# Substitutions in a nanobody against a DUF427 domain-containing protein

Target, a DUF427 domain-containing protein: MTLHDSRKPPGPDHPIAIEPNPKRVQVRFAGRVIADSRQALVLREASYPPVQYVPRGDVDMAALERSRHATTCPYKGEASYFTLNHAGQRAENAVWSYEHPHPAVAAIAGHLAFYPDRVESIEES

Starting nanobody (the binder), numbered sequentially along its chain: QLQLVESGGGLVQAGGSMRLSCAASRNIKNYLVGWHRQAPGKQRELVAKIIGDKIDYADSVKGRFTISRDNTKNTVYLQMNSLKVEDTAVYYCAADEYGNSLDYWGQGTQVTVSS

Co-folded model of the target and the binder:
């Protein structure tokens, strides 16, 4: 099965908005704070839940291992994935990044996002 | 991870009705869930999708098919009315968690519409 190659721009029928999150975002996994940022972005896409995109520099990359898994979003581009591994606990493909996002969402380049059900917590304070 | 199982397919005469079910292994409230179909020799195409309160249909099925969701049963349905021979296909349920891509697919259920 081959996905279509066409890029789809965001619009009224599939809006995407990206804004700075003024709050502190902390991600915890297996008792460890693996991301801690005051510079996260909030991505709001269509009717999906909001997603916190954390600058890579604010993520403890030692807890992440790059995965061979990848997905393609017609609106955002190709997502690469990381697996969390800490303290004997493993969460496969729990972290994603659009390393070369489409121009409409260029702001999330260099940022990582976390699946809420694959980490201990994602807190805003 | 999330598993999807389709059921409800079979043989039906043109003009008839059929309801497909997509049972999920866990809560799918915040997922985009869609029905896709693939006829022999054709590419897989989107038929209907639902996320939150938003529903979209392919033009070829609008007015005849209805997608719905029962979050208490972790199930998405496709009610297919006024079936045509050209609706014959394998129907797949697919889900998308945070807008990254359709990462979860069922095995499919055959729908055959006889004239």

The structures and binding effects described here, however plausible, are computed predictions and have not been measured.

## Asp96Tyr

Under Asp96Tyr, the interface is predicted to become weaker than in the starting design. In the binder's CDR3, Asp96 lies against target Tyr48 and hydrogen-bonds to it. The variant cannot be placed reliably on the target, but a bulky ring probably fits poorly where a short carboxylate makes this bond. The starting design remains the parent, the best design so far, on which the next is built.

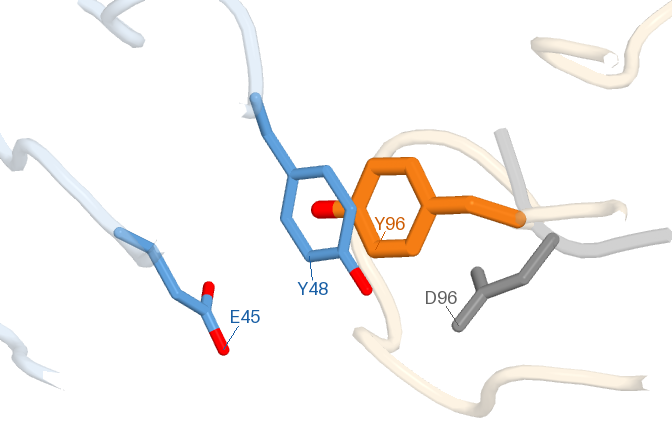
Asp96Tyr near target Glu45 and Tyr48, with the old side chain in gray, the new one in orange and target residues in blue. Dashes in these pictures mark polar contacts in a single prediction; the description keeps to bonds found in a majority of the models.

## Asp96Gln, Asn100Gln and Ser101Lys

Of the parent and this triple variant, the better predicted binder is the parent, by far. Besides the Asp96 bond, the substitutions put at risk hydrogen bonds from binder Asn100 to target Trp96, Tyr98 and Tyr115, and from binder Ser101 to the backbone of target Thr72. Longer side chains may overfill the site, though the variant's placement is uncertain and no single substitution can be blamed.

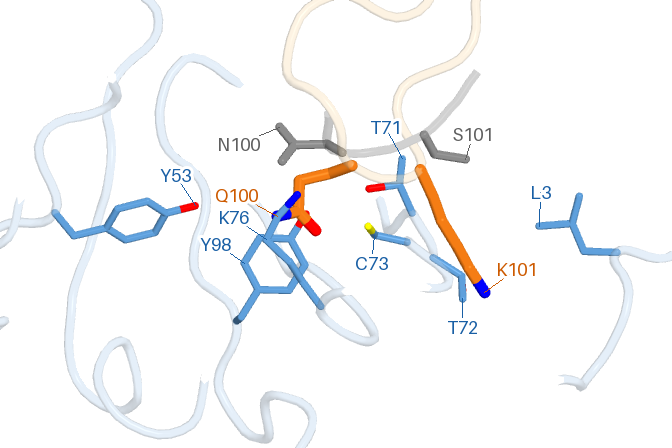
Asn100Gln and Ser101Lys laid onto the parent's pose, near target Thr71, Thr72, Lys76 and Tyr98.

## Gly99Gln

Judged against the parent, Gly99Gln confers diminished predicted binding. Binder Gly99 hydrogen-bonds through its backbone to target Lys76. The variant has no dependable pose, so the cause is a matter of inference: the loop may need glycine's flexibility, or its lack of a side chain, to approach this closely.

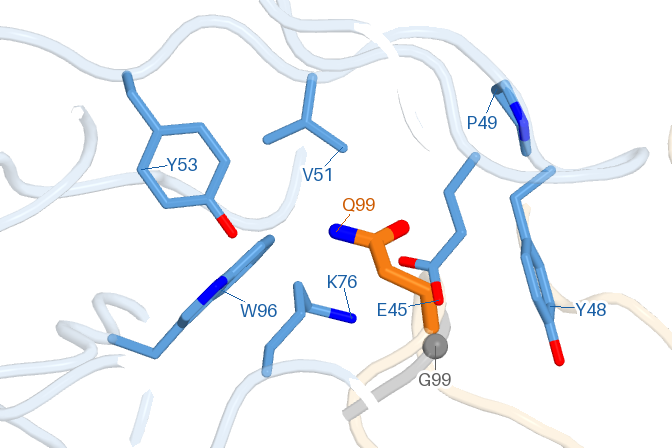
Gly99Gln among target Glu45, Tyr48, Val51, Lys76 and Trp96.

## Asp96Thr and Asp103Glu

This variant's modelled grip on the target is looser than the parent's. Binder Asp103 only grazes target His69, Thr71, Tyr81 and Tyr115, whereas binder Asp96 has its bond to target Tyr48 to lose. A branched, uncharged threonine may fail to reproduce that bond, but the modelled complex is too uncertain to show either new residue's contacts.

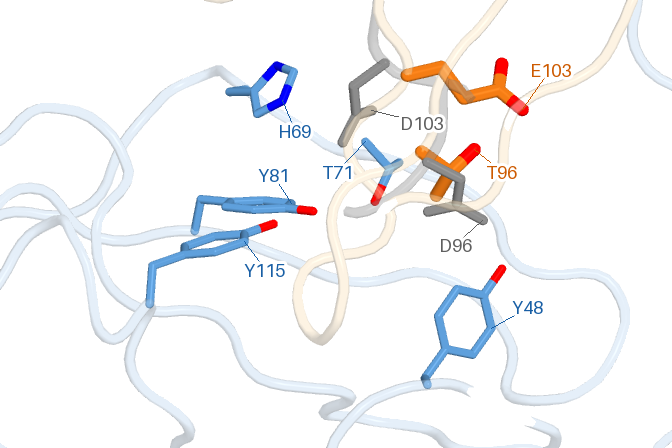
Asp96Thr and Asp103Glu laid onto the parent's pose, with target Tyr48, His69, Thr71, Tyr81 and Tyr115.

## Glu97Gln and Asn100Asp

For binding to the target, Glu97Gln with Asn100Asp is predicted to be strongly detrimental. In the parent, binder Glu97 rests on target Tyr115 and forms a salt bridge with target Arg118. Both substitutions preserve shape but alter charge: the first removes the charge behind that bridge, and the second leaves binder position 100 without a side-chain hydrogen-bond donor. Either could matter, and no reliable pose emerges.

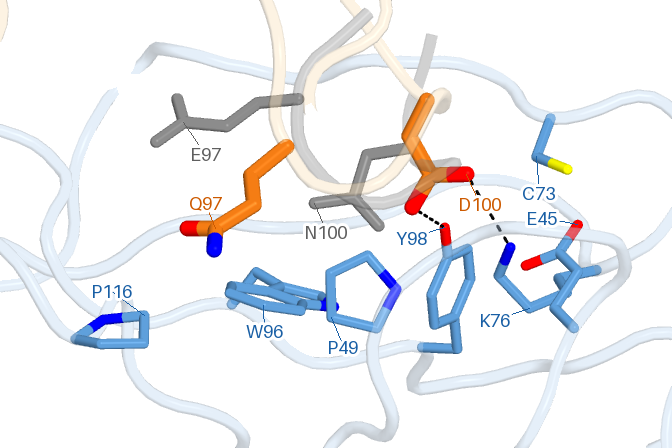
Glu97Gln and Asn100Asp with target Pro49, Lys76, Trp96, Tyr98 and Pro116.

## Asp103Glu

Our model suggests that Asp103Glu alone enhances recognition of the target. Where the aspartate only skims the surface, binder Glu103 lies against target Tyr115, hydrogen-bonds to it and forms a salt bridge with target Arg118. The extra methylene apparently brings the carboxylate within reach. This also points to Asp96Thr as the liability in the earlier pairing. The Asp103Glu design becomes the parent.

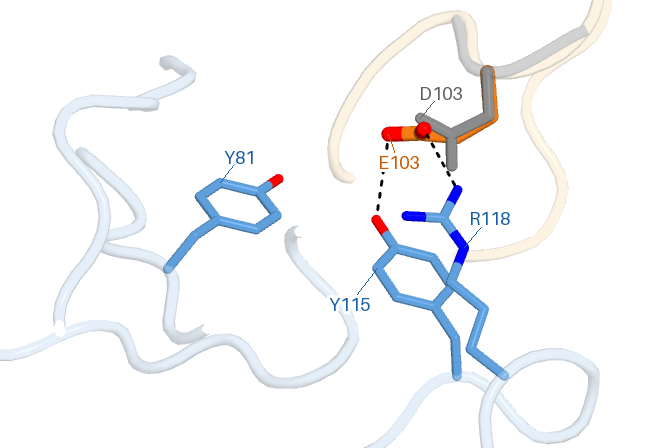
Asp103Glu, with the old binder laid onto the new pose, beside target Tyr81, Tyr115 and Arg118.

## Leu32Ala, Ile51Leu and Ser101Gly

Under these three substitutions, the interface is expected to become stronger. Binder Ala32 in CDR1 still sits against target Tyr48, and Leu51 in CDR2 against target Ser47 and Tyr48. Binder Ser101, which in this parent rests on target Thr71, gives way to a glycine that just brushes target Thr72. Elsewhere, a salt bridge appears between binder Lys54 and target Asp13, so the loops may settle differently. The individual contributions are unresolved, and all three substitutions carry forward.

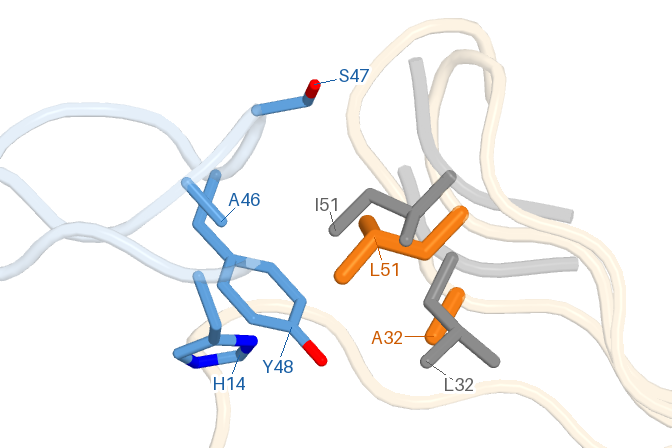
Leu32Ala and Ile51Leu beside target His14, Ala46, Ser47 and Tyr48.

## Asn30Thr, Asp56Thr and Glu97Gln

Between the parent and this variant, neither is predicted to be the better binder. Thr30 in CDR1 lies against target Pro49 just as the asparagine does, and binder position 56 has no lasting contact in either form. Binder Glu97 no longer pairs with target Arg118 in this parent and, like the glutamine, only grazes target Tyr48 and Pro49, which may explain why its charge is dispensable here. The parent is kept.

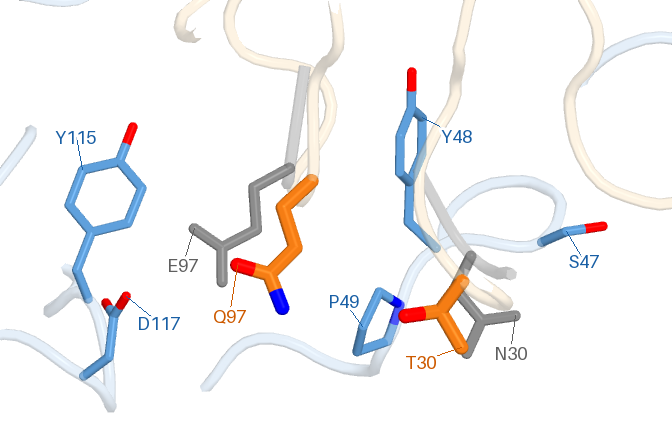
Asn30Thr and Glu97Gln with target Tyr48, Pro49, Tyr115 and Asp117.

## Leu51Val

Compared with the parent, Leu51Val confers weaker computed binding. Binder Leu51 fits against target Ser47 and Tyr48, while valine keeps only a faint contact with Ser47. Valine is also hydrophobic, but it is probably too short to span the gap to this target loop.

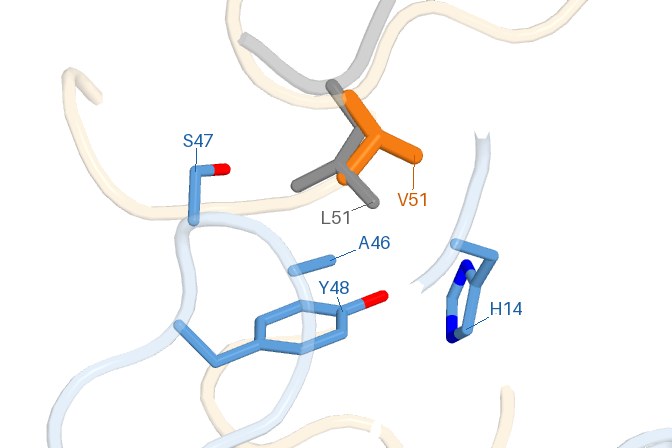
Leu51Val facing target His14, Ala46, Ser47 and Tyr48.

## Gly101Ser and Glu103Asp

With these two reversions, the predicted grip on the target is much looser than before. Binder Ser101 regains its contact with target Thr71, but binder Asp103 loses the salt bridge to target Arg118, and the bridge from binder Lys54 to target Asp13 also disappears. The result fits a need for glutamate's reach at position 103, although the serine may share responsibility.

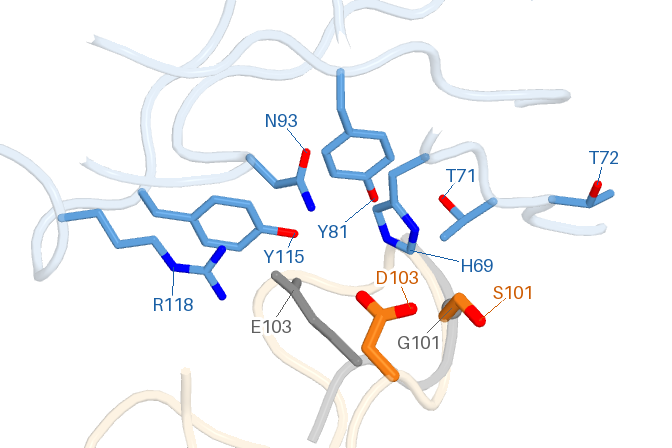
Gly101Ser and Glu103Asp near target Thr71, Thr72, Tyr115 and Arg118.

## Asn30Thr and Asp56Thr

For predicted binding, Asn30Thr with Asp56Thr is neutral. Binder position 30 keeps its contact with target Pro49, and binder position 56 again forms nothing persistent with the target. Threonine seems an adequate stand-in at both, and the parent is unchanged.

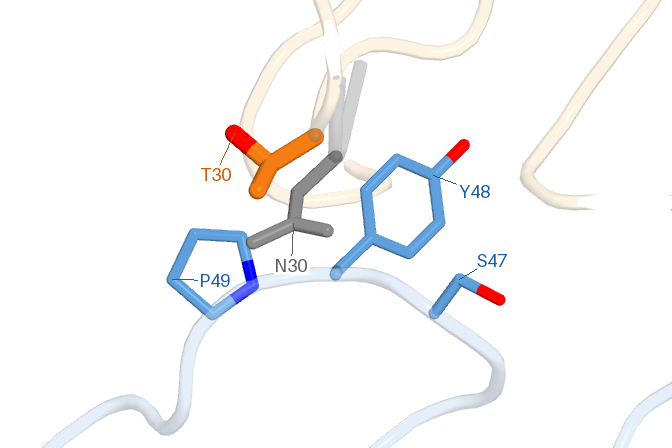
Asn30Thr beside target Ser47, Tyr48 and Pro49.

## Asn30Thr and Ile55Thr

Our model suggests that Asn30Thr with Ile55Thr leaves recognition of the target about the same. Binder Thr30 again meets target Pro49. Neither isoleucine nor threonine at binder position 55 steadily engages the target, so the added polarity presumably has little to act on. Neither substitution is kept from this design.

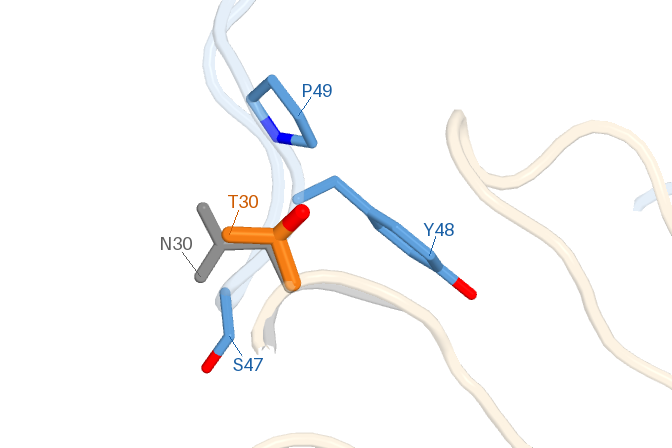
Asn30Thr with target Pro49 and its neighbors Ser47 and Tyr48.

## Asn30Thr and Tyr31Phe

Under Asn30Thr and Tyr31Phe, the modelled interface becomes stronger. Binder Thr30 stays on target Pro49, and binder position 31 has no stable target contact with or without its hydroxyl. Elsewhere, binder framework residue Gln1 gains a backbone hydrogen bond to target Asp117. The neutral Asn30Thr designs hint that Tyr31Phe or the combination matters, but Tyr31Phe is not tested alone and the local contacts do not explain the gain. Both substitutions pass into the new parent.

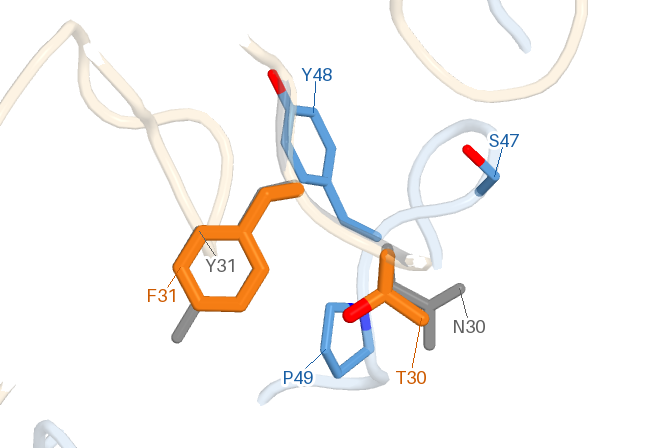
Asn30Thr and Tyr31Phe near target Ser47, Tyr48 and Pro49.

## Thr30Val and Tyr98Leu

Of the parent and this double variant, the parent is expected to bind better. Binder Tyr98 spreads across target Pro49, Val51, Trp96, Tyr115 and Pro116, whereas leucine misses Val51 and Pro116. Binder Val30 retains the contact with target Pro49, but the bond from binder Gln1 to target Asp117 is lost. This broad, largely nonpolar patch probably suits an aromatic ring, though the two substitutions are not separated.

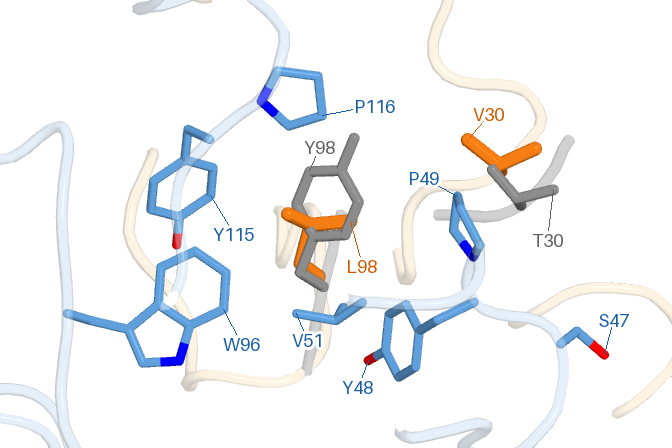
Thr30Val and Tyr98Leu with target Pro49, Val51, Trp96, Tyr115 and Pro116.

## Gly52Ser and Asn100Leu

Judged against the parent, Gly52Ser with Asn100Leu confers greatly diminished predicted binding. Binder position 52 only skims target Ser47 in either form. Binder Leu100 keeps the parent's backbone hydrogen bond to target Thr71 and nestles among target Trp96, Tyr98 and Tyr115, but cannot hydrogen-bond to them as the asparagine amide does. This aromatic pocket appears to need a polar partner, although a cost from Gly52Ser cannot be excluded.

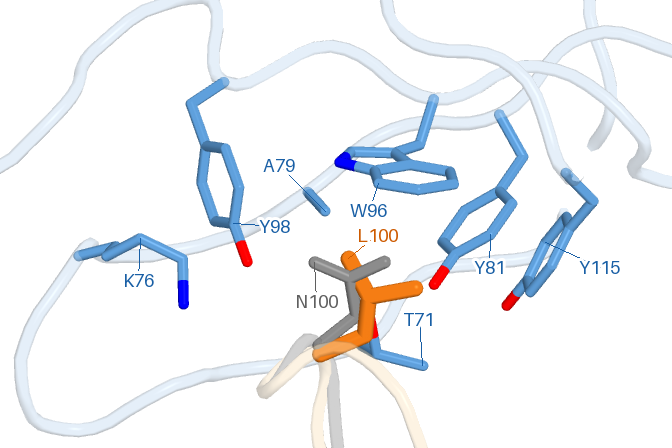
Asn100Leu among target Thr71, Trp96, Tyr98 and Tyr115.

## Leu51Val, Asp96Leu and Tyr104Asn

This variant's computed grip on the target is far looser than the parent's. Binder Val51 and Leu96 make only glancing contact with target Tyr48, and the aspartate's hydrogen bond is gone. Binder Asn104 lacks the tyrosine's hydrogen bond to target Arg118. The whole nanobody shifts, losing the backbone bonds from its Gln1, Gly99 and Asn100 to target Asp117, Lys76 and Thr71, respectively. Weakening several anchors at once may unseat the others.

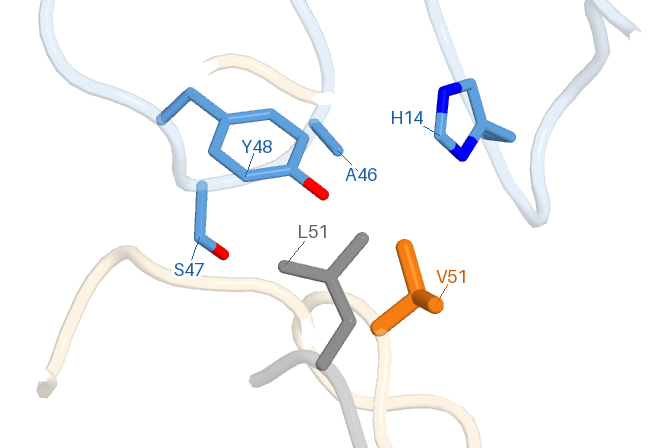
Leu51Val near target His14, Ala46, Ser47 and Tyr48.

## Glu97Arg

For binding to the target, Glu97Arg is predicted to be detrimental. In this parent, binder Glu97 sits near target Asp117, another negative charge, so a reversal looks attractive. Yet the arginine forms no salt bridge and merely brushes target Tyr48 and Pro49, while binder Gln1 loses its bond to target Asp117. An opposite charge probably helps only if its geometry lets it meet the partner.

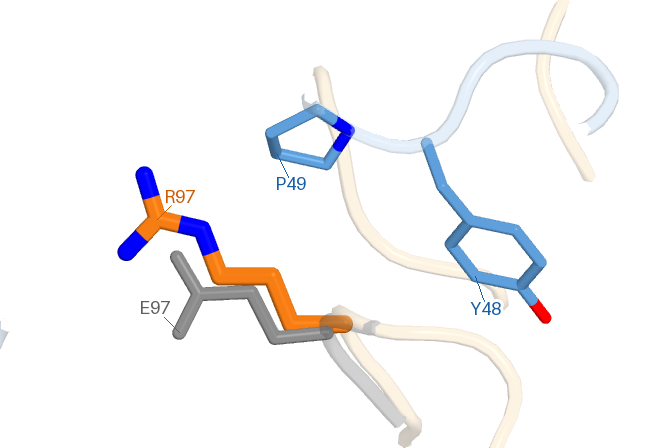
Glu97Arg beside target Tyr48 and Pro49.

## Ala32Leu, Leu51Ile and Glu103Leu

Our model suggests that these substitutions together severely hinder recognition of the target. Binder positions 32 and 51 return to their starting residues and still lie against target Tyr48. Binder Leu103 hardly reaches target Tyr115 and offers neither the glutamate's hydrogen bond nor its salt bridge to target Arg118, which also loses its bond to binder Tyr104. The broken polar network is a likely cause, but the reversions may contribute.

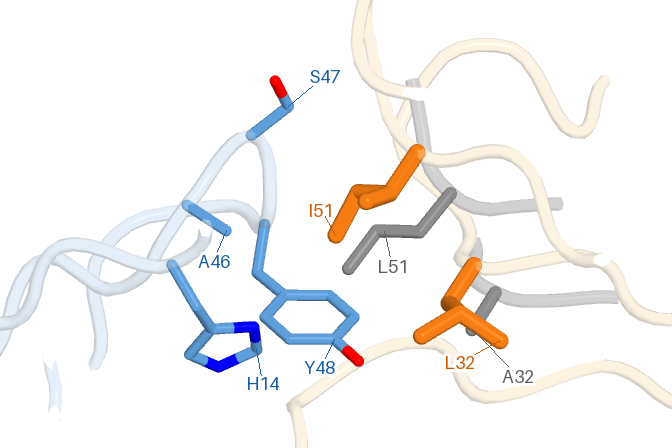
Ala32Leu and Leu51Ile with target His14, Ala46, Ser47 and Tyr48.

## Glu97Leu and Asn100Met

Under Glu97Leu and Asn100Met, the interface is predicted to become much weaker. Binder Leu97 removes the like charge near target Asp117 but only grazes target Tyr48 and Pro49. Binder Met100 keeps the backbone bond to target Thr71 and leans on target Trp96 and Tyr98 without the amide's hydrogen bonds. As with leucine at position 100, nonpolar contact seems a poor replacement for those bonds, though the effect is not isolated.

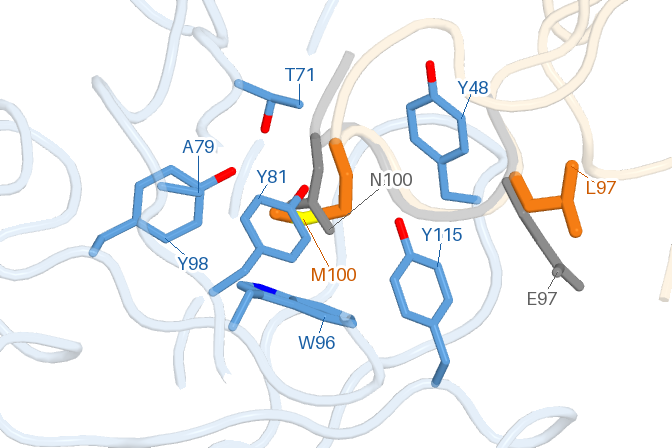
Glu97Leu and Asn100Met with target Tyr48, Thr71, Trp96, Tyr98 and Tyr115.

## The final design

The best design overall carries Asn30Thr, Tyr31Phe, Leu32Ala, Ile51Leu, Ser101Gly and Asp103Glu. It is predicted to bind far better than the starting nanobody, and its interface is modelled with confidence.

Final sequence: QLQLVESGGGLVQAGGSMRLSCAASRNIKTFAVGWHRQAPGKQRELVAKILGDKIDYADSVKGRFTISRDNTKNTVYLQMNSLKVEDTAVYYCAADEYGNGLEYWGQGTQVTVSS

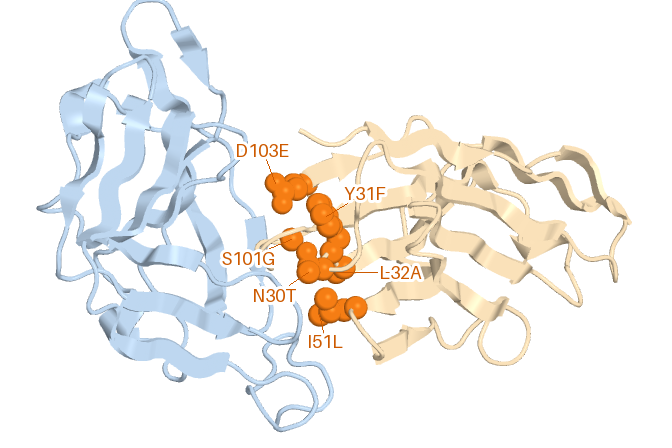
The whole final complex, with the target in pale blue, the binder in pale orange and the side chains that differ from the start as orange spheres.

## What this target wants from a binder

The predictions favor an interface carried mainly by CDR3. They prefer a short carboxylate at binder position 96 to bond with target Tyr48, a broad aromatic ring at binder position 98 to cover the patch around target Pro49 and Trp96, and glycine at binder position 99 beside target Lys76. Binder Asn100 supplies a compact amide for the polar groups of target Trp96, Tyr98 and Tyr115. Binder Glu103 and Tyr104 engage target Arg118, and lengthening aspartate to glutamate at 103 is the only gain traced to a single substitution.

Around this core, the predictions favor leucine at binder position 51 against target Tyr48, in combination with small residues at binder positions 32 and 101. Binder Arg26 and Lys54 provide positive charges for target Asp117 and Asp13, respectively. Binder Thr30 and Phe31 are favored as a pair, while binder positions 55 and 56 tolerate threonine.

The predictions argue against shortening binder residues 51 or 103, or placing glutamine at 99 or arginine at 97. Every design that replaces binder Asp96 or Asn100 also loses predicted binding, heavily so for Asn100, although that residue is only changed alongside others. Above all, they disfavor trading a well-placed polar side chain for a hydrophobic one, even where the target surface is aromatic.